# Mutations at the interface between a minibinder and an Acinetobacter DUF4325 protein

The binder covered a mixed surface on its target, a DUF4325 domain-containing protein from Acinetobacter: hydrophobic side chains from neighbouring helices, a strand and loop with accessible backbone, and a rim of acidic residues. The binder itself was a helical miniprotein of 93 residues. All structures and binding outcomes were computed predictions, not experimental measurements.

Target sequence: MIKVFSLPYGDLASRTLAVPFRQMLETAFIEDKSSIIELDLKAVQSISESYADELFGILVKEFGVETVLDRMKIINADDYVLESIASVIDRRATNFC

Starting binder sequence: SRRRLKRRVRKTFANLVLFNFAYSDFANYPLSLARKKKSVRKMKRLLKSIKKLIGKVKKKIPKKLLRMMIKYFNLFKKQYKEAVAAYKAAAAQ

In silico complex, binder last:
Amino acid sequence: MIKVFSLPYGDLASRTLAVPFRQMLETAFIEDKSSIIELDLKAVQSISESYADELFGILVKEFGVETVLDRMKIINADDYVLESIASVIDRRATNFC
Amino acid sequence: SRRRLKRRVRKTFANLVLFNFAYSDFANYPLSLARKKKSVRKMKRLLKSIKKLIGKVKKKIPKKLLRMMIKYFNLFKKQYKEAVAAYKAAAAQ
């Protein structure tokens, strides 16, 4: 089953505002362990490291990078937004040193 | 150095994630022919980079981590071939 979520319009900078969205994604990951979670970032103009880490980085810490790679899909995001998200995801997945 | 290894491992996973997102967009939405072409080119670039980076780190990282990288690299190679075929079919119409 595919569950679709849309991120809010604009410049996503507030870590505090990311928390409820992360909690919604957590619930979606837990409710159906076979579901695909699809995030529509059409409205996102930019994303700060702190927002991206709170939303995506913590999901990776909690569920592991394999779960995110297998079950989370991002669509309609600008390339630089995707690179910011990928950077916080791999930081949590590769804590060497 | 430990810093160079860390950077290469991070870059490998960043490229795996970016490929996953590019393929997702390609496979799940009716993109224009131009956007499909750009996405296929991006997937090709990412796979080349992932292959090179895995080669550079494979003897220096835990085996479990290496197996994970290789698992996704092989899956993504298959997905890339599917994307190329789909693009060629769309371009032929």

The binder's first helix supplied most of the starting interface, flanked by contacts from helices 2 and 3. Each variant was made from, and compared computationally with, the best design so far, called the incumbent.

## 1. F13N+D25N

In helix 1, F13 rested against target T94, and D25 hydrogen-bonded to the backbone of target N76. The double mutation was strongly favored by the calculation and became the incumbent.

N13 lay against target V65. N25 made a backbone-to-backbone hydrogen bond with target I74, bonded to the backbone of N76 and A77, and contacted I75, A77 and L82. Binder R35 also gained a salt bridge with target D78. A neutral amide may have suited this acidic loop better than a carboxylate, although neither mutation was tested alone.

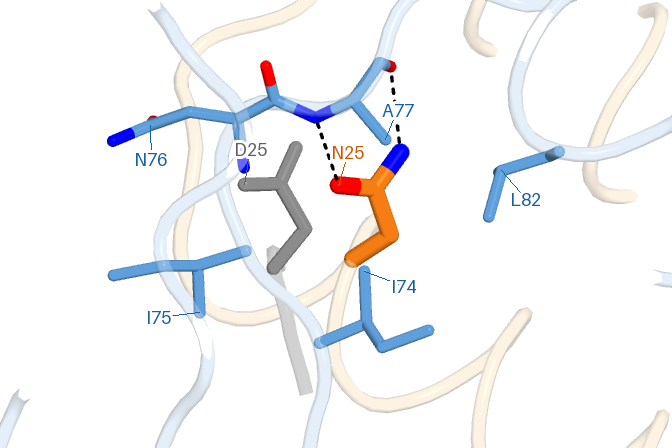
D25N beside target I74 to A77 and L82, with the old side chain in gray, the new one in orange and target residues in blue. In every panel, a dashed line is a polar contact in that particular model; the description keeps to bonds found in a majority of the models.

## 2. R10M+L18H

R10 in helix 1 touched target A93 and T94 and bonded to the T94 backbone, while L18 touched target A86 and I89. Predicted affinity was higher, and both mutations were carried forward.

M10 contacted target R91 and T94, and H18 contacted E83 and A86. Removing a positive charge near R91 may have helped, as may placing a polar ring near E83, but the two effects could not be separated.

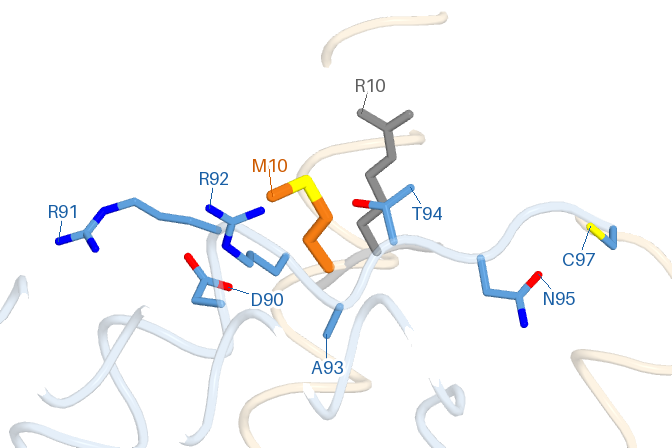
R10M with target D90 to N95 and C97.

## 3. K11N+A14H

Both of these helix 1 residues met target D90, K11 through a backbone hydrogen bond and A14 through packing. The variant was far less likely to bind, by the model, and was discarded.

N11 only grazed D90. H14 pressed against target A86, S87 and D90 and bonded to the A86 backbone, while binder N20 lost its bond to target K73. A ring in place of alanine may have crowded the helix, though the loss of lysine near D90 could also have contributed.

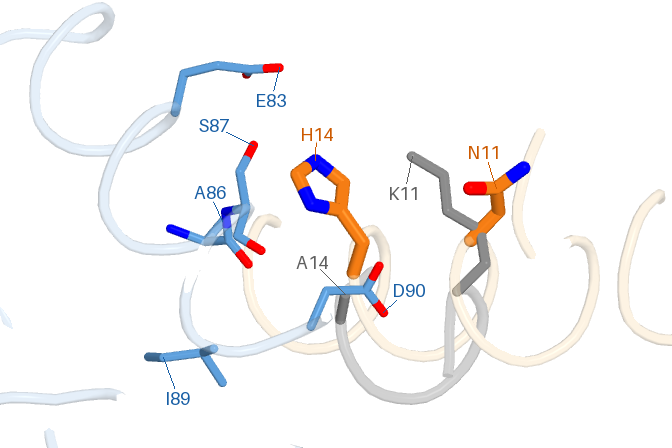
K11N and A14H with target E83, A86, S87, I89 and D90.

## 4. S24D

S24 in helix 1 lay against target K73 and hydrogen-bonded to the backbone of I74. Aspartate here was strongly disfavored by the calculation, and the incumbent stood.

D24 scarcely reached the target strand. Binder N20 lost its bonds to target M72 and K73, and N25 lost its bond to I74. Serine can donate a hydrogen bond whereas a carboxylate cannot, so the larger, charged group probably disrupted the whole network along the strand.

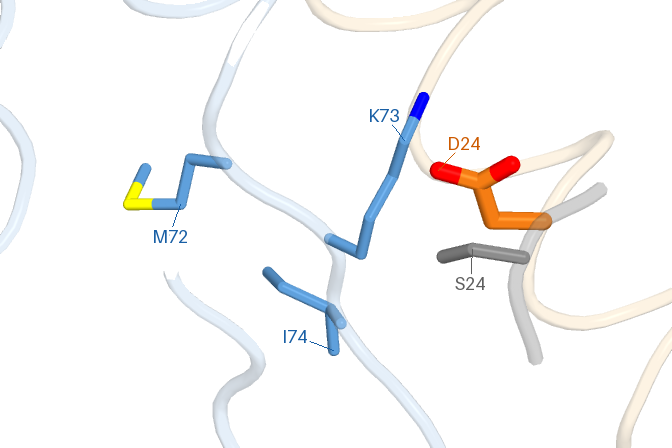
S24D beside target M72, K73 and I74.

## 5. R7W

R7, early in helix 1, had no persistent contact with the target. Tryptophan was predicted to be harmless but offered no advantage, and was not retained. W7 lay on target T94 and C97, suggesting that extra packing at the end of the target chain was worth little.

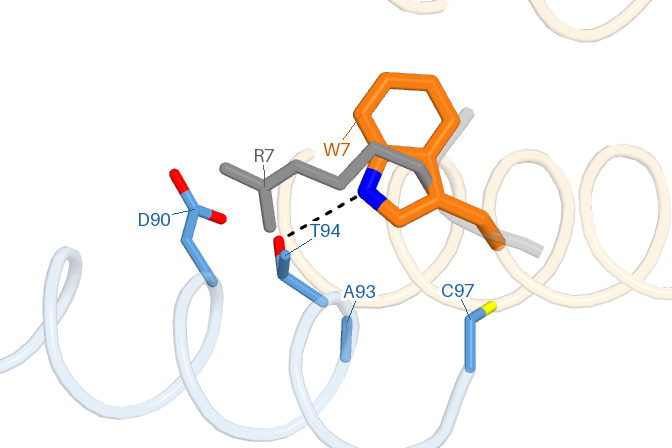
R7W with target D90, A93, T94 and C97.

## 6. R35E+K38R

In helix 2, R35 bonded to the backbone of target A77, and K38 brushed target D79. Predicted affinity was essentially unchanged, leaving the incumbent in place.

E35 made no lasting contact, while binder R38 and K42 each formed a salt bridge with D79. These may have offset the lost bond, or this edge may have contributed little.

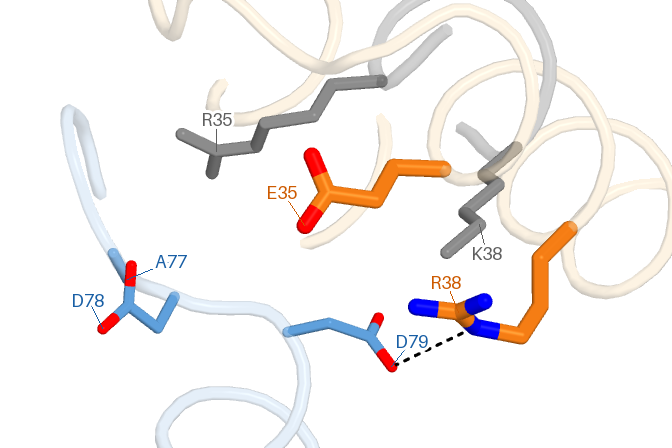
R35E and K38R near target A77, D78 and D79.

## 7. N13M

Binder N13 sat against target V65. The methionine variant was level with the incumbent by the score and was not kept. M13 also touched V65, as did binder V17, so greater hydrophobicity at this spot appeared to add nothing.

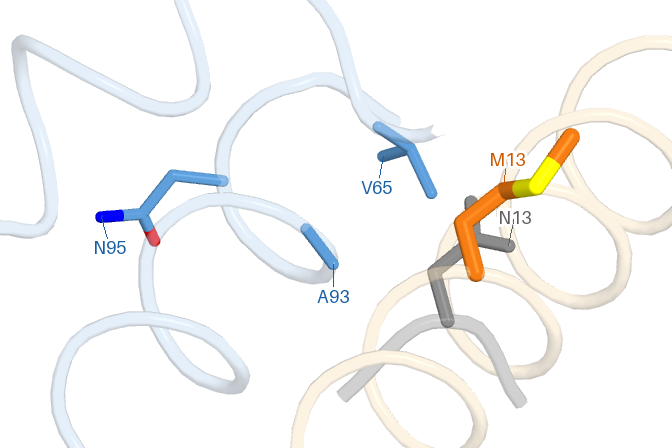
N13M with target V65, A93 and N95.

## 8. N13G+F21M

N13 contacted target V65, and F21, further along helix 1, nestled among target M72, K73, I74 and I85. The pair was predicted to be very harmful and was dropped.

G13 made almost no contact. M21 touched target I74, L82, I85 and A86, and binder N20 exchanged its bonds to target M72 and K73 for one to the L69 backbone. Methionine may have filled the hydrophobic site less well than a rigid ring, and glycine may have loosened the helix.

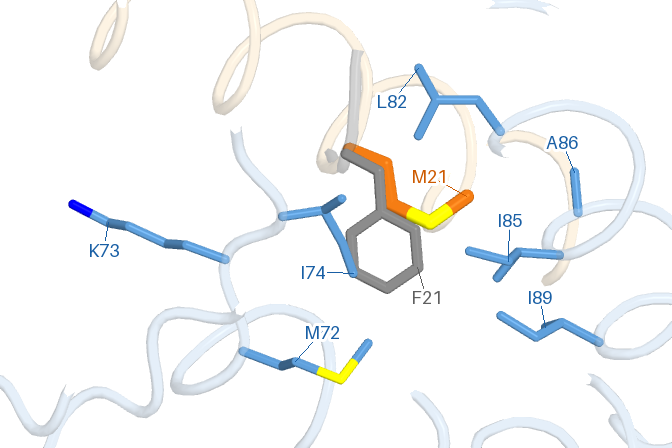
F21M among target M72, K73, I74, L82, I85, A86 and I89.

## 9. Y29S

Y29, in the loop after helix 1, leaned on target N76. The serine variant was superior by the score and became the incumbent.

S29 hydrogen-bonded to the N76 backbone. The small polar residue probably fitted the target loop more closely, extending the run of backbone contacts made by binder S24 and N25.

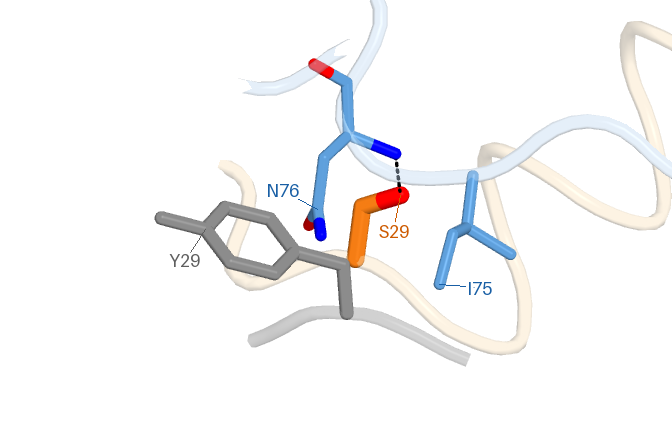
Y29S beside target I75 and N76.

## 10. H18Y

Binder H18 rested on target A86. The calculation had no clear preference between histidine and tyrosine, so histidine stayed. Y18 spread across target L82, E83 and A86, but binder K42 lost its salt bridge with E83, possibly cancelling any gain.

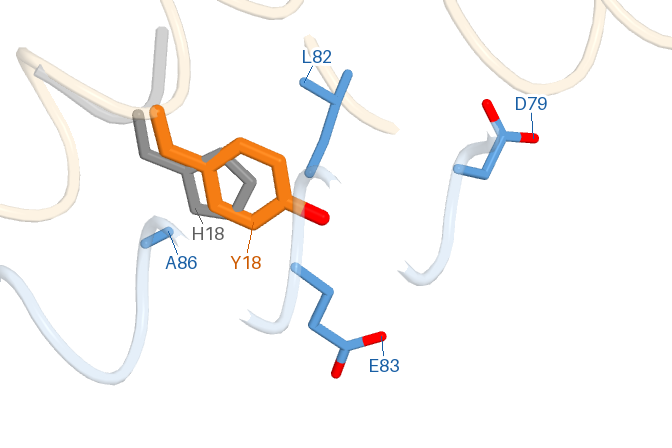
H18Y with target D79, L82, E83 and A86.

## 11. K6L+N20W

In helix 1, K6 had no stable partner, whereas N20 touched target L69 and hydrogen-bonded to K73 and the M72 backbone. Predicted affinity was far lower, and the variant was rejected.

The binder shifted, bringing W20 to target I2 and L6 to target I89, D90 and F96. Binder M10, K11 and N13 lost contacts as well. Tryptophan was probably too large for the asparagine's site, although a role for K6L was not excluded.

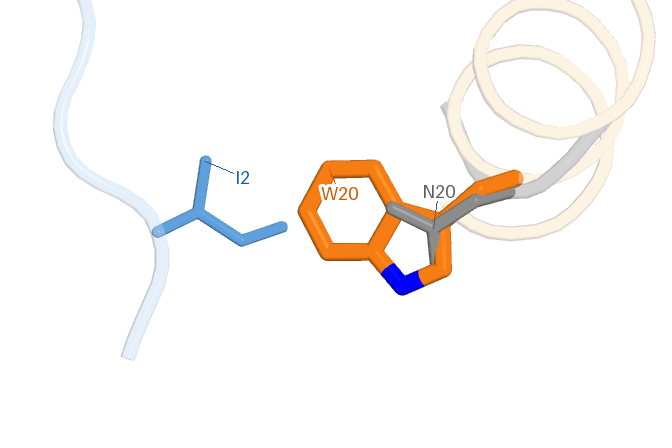
N20W with target I2, the previous binder overlaid on the variant's pose.

## 12. N25D+N28L

Late in helix 1, N25 bonded to the target backbone at I74, N76 and A77 and lay against A77, while N28 touched target I75. The variant was disfavored by the calculation and set aside.

D25 kept those bonds but not the packing, and L28 still touched I75. Contacts from binder N20, F21 and R35 to target K73, F56 and D79, respectively, disappeared. As in variant 1, the design with asparagine at 25 ranked higher, hinting that negative charge was unwelcome there, but both comparisons included a second mutation.

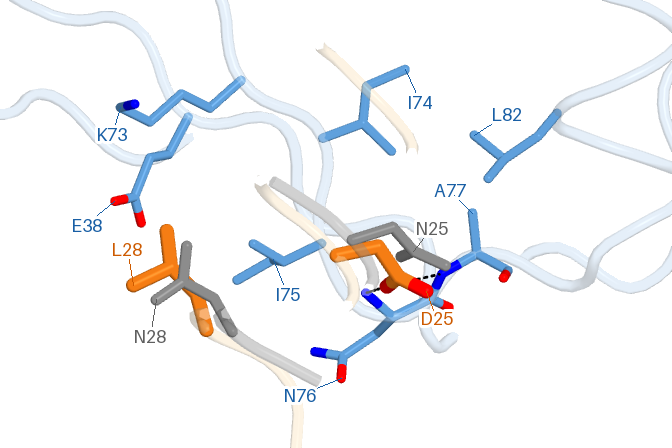
N25D and N28L with target E38, K73 to A77 and L82.

## 13. Y72H

Y72 in helix 3 covered target E66, L69 and D70 and hydrogen-bonded to D70. Histidine was predicted to be harmless, without displacing the incumbent. H72 gave up E66 but kept the L69 contact and the D70 bond, which were apparently sufficient.

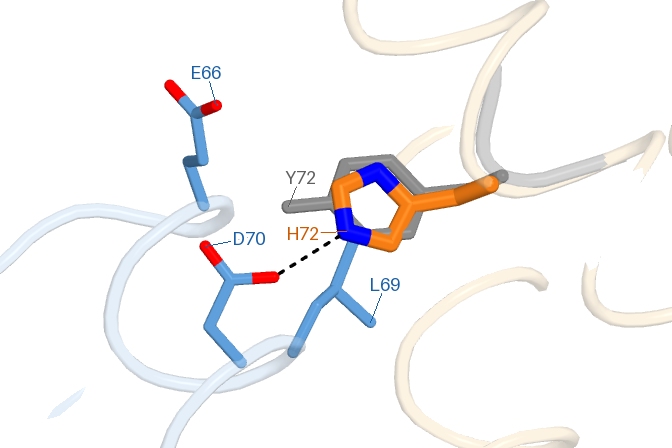
Y72H against target E66, L69 and D70.

## 14. R35H

Binder R35 bonded to the backbone of target A77 and formed a salt bridge with D79. The variant was about as likely to bind, by the model, and was not adopted. H35 touched and hydrogen-bonded to D79, suggesting that the salt bridge was replaceable.

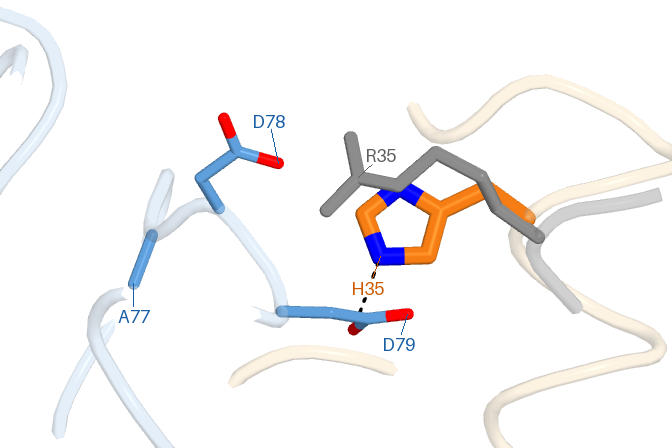
R35H beside target A77, D78 and D79.

## 15. H18K+R35Q

H18 touched target A86, and R35 engaged target A77 and D79. Predicted affinity hardly moved, and neither mutation was kept.

K18 lay along target A86 and I89 and paired with D90, while Q35 had no consistent partner. Binder K38 and K42 took up contacts with target D79. The acidic rim seemed to accept several arrangements of positive charge.

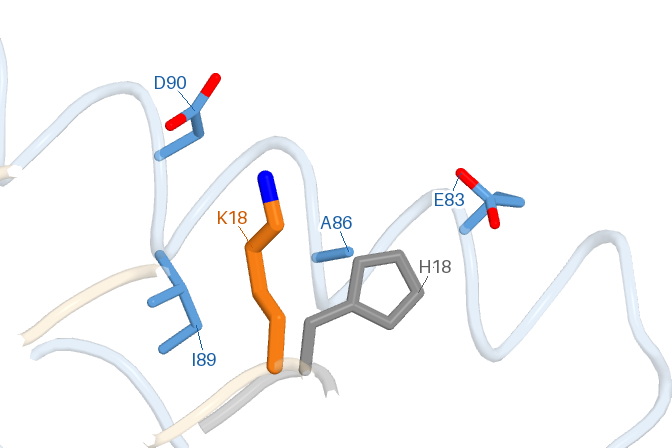
H18K with target E83, A86, I89 and D90.

## 16. N20Y

Binder N20 lay on target L69 and bonded to K73 and the M72 backbone. Tyrosine was predicted to be severely harmful, and the incumbent remained.

The variant could not be placed reliably on the target, so no new contacts could be assigned. The likeliest explanation was that a bulky ring could not reproduce the close polar fit of the small amide.

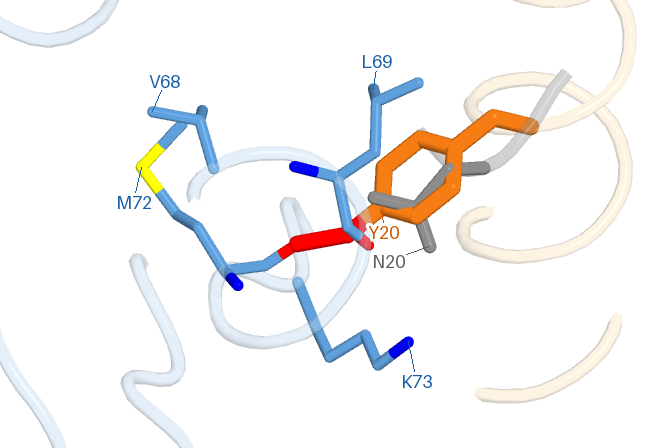
N20Y with target V68, L69, M72 and K73.

## 17. R35V+F76Y

R35 contacted target A77 and D79, and F76 in helix 3 rested on target L69. The variant was roughly equal by the score and was not carried forward.

V35 lost steady contact, Y76 only skimmed L69, and binder K42 gained a salt bridge with target D79. Neither original side chain appeared essential.

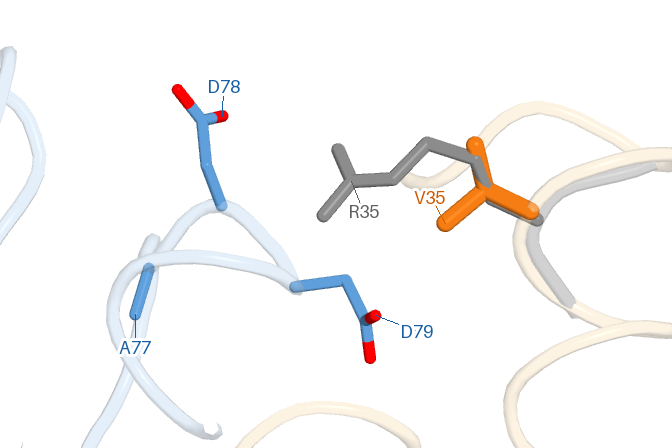
R35V near target A77, D78 and D79.

## 18. N20Y+N25F

Both binder asparagines hydrogen-bonded along the target strand and loop, N20 at M72 and K73, and N25 at I74, N76 and A77. The variant was far inferior by the score and was discarded.

The binder settled in a different position. Y20 still reached target L69 and the M72 backbone but not K73, and F25 traded its hydrogen bonds for packing on target D79 and L82. The added aromatic contact evidently failed to rescue N20Y.

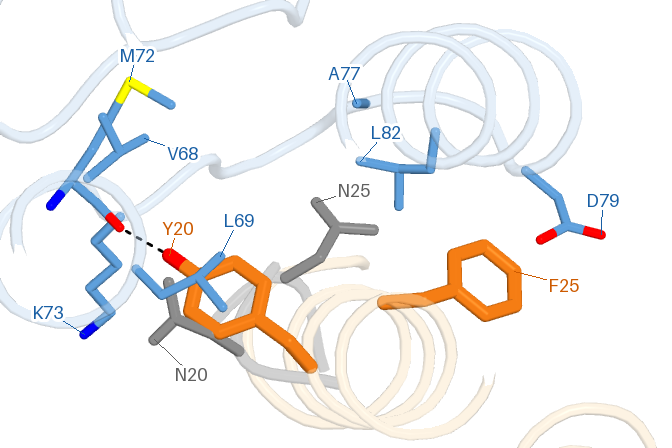
N20Y and N25F with target V68, L69, M72, K73, A77, D79 and L82.

## 19. V17A+P30A

V17 in helix 1 sat among target V68, L69 and I89, while loop residue P30 made only glancing contact with target N76. Predicted affinity was lower, and the incumbent was retained.

A17 reached only I89, and binder F21 lost contact with target F56. Poorer filling of the hydrophobic patch was a plausible cause, though removing proline may also have loosened the loop.

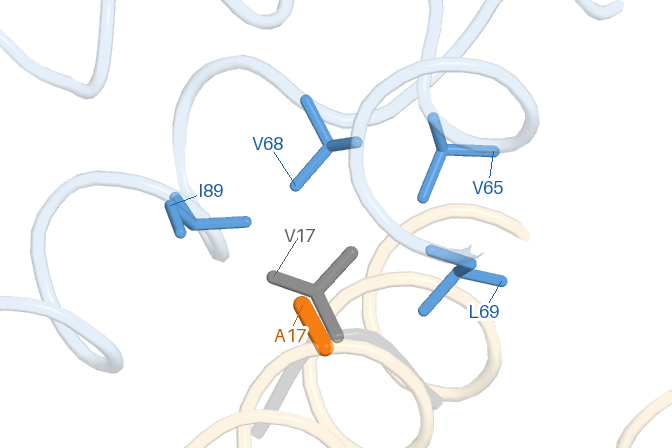
V17A among target V65, V68, L69 and I89.

## The final design and the target's preferences

The best design was variant 9, which carried R10M+F13N+L18H+D25N+Y29S. Its predicted affinity was far higher than that of the start, and its interface was modelled with confidence.

Final binder sequence: SRRRLKRRVMKTNANLVHFNFAYSNFANSPLSLARKKKSVRKMKRLLKSIKKLIGKVKKKIPKKLLRMMIKYFNLFKKQYKEAVAAYKAAAAQ

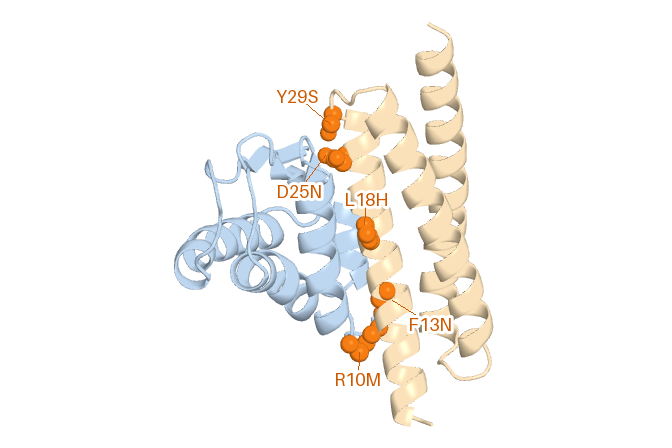
The final complex, with the target in pale blue, the binder in pale orange and side chains that differ from the start as orange spheres.

The predictions favored a helix that laid small, neutral hydrogen-bonding residues along target M72 to A77. Single mutations supported binder N20, S24 and the adjoining loop residue S29, while support for N25 came from paired mutations. Beside this polar row, binder V17 and F21 filled the hydrophobic patch formed by target F56, V68, L69, M72, I74, I85 and I89. The small A14 sat close to target D90, which paired with binder K11. Evidence for these positions also came from double mutations.

The periphery was more permissive. Binder positions 7, 13, 18, 35, 38, 72 and 76 each accepted a substitution, and new salt bridges to the acidic rim in variants 6, 15 and 17 brought no net predicted gain. Overall, the calculations favored keeping the polar row and hydrophobic centre intact, and avoiding aromatic bulk at 20 and aspartate at 24. Less certainly, they argued against acidic or aromatic residues at 25, a larger residue at 14, a smaller one at 17 and loss of the ring at 21.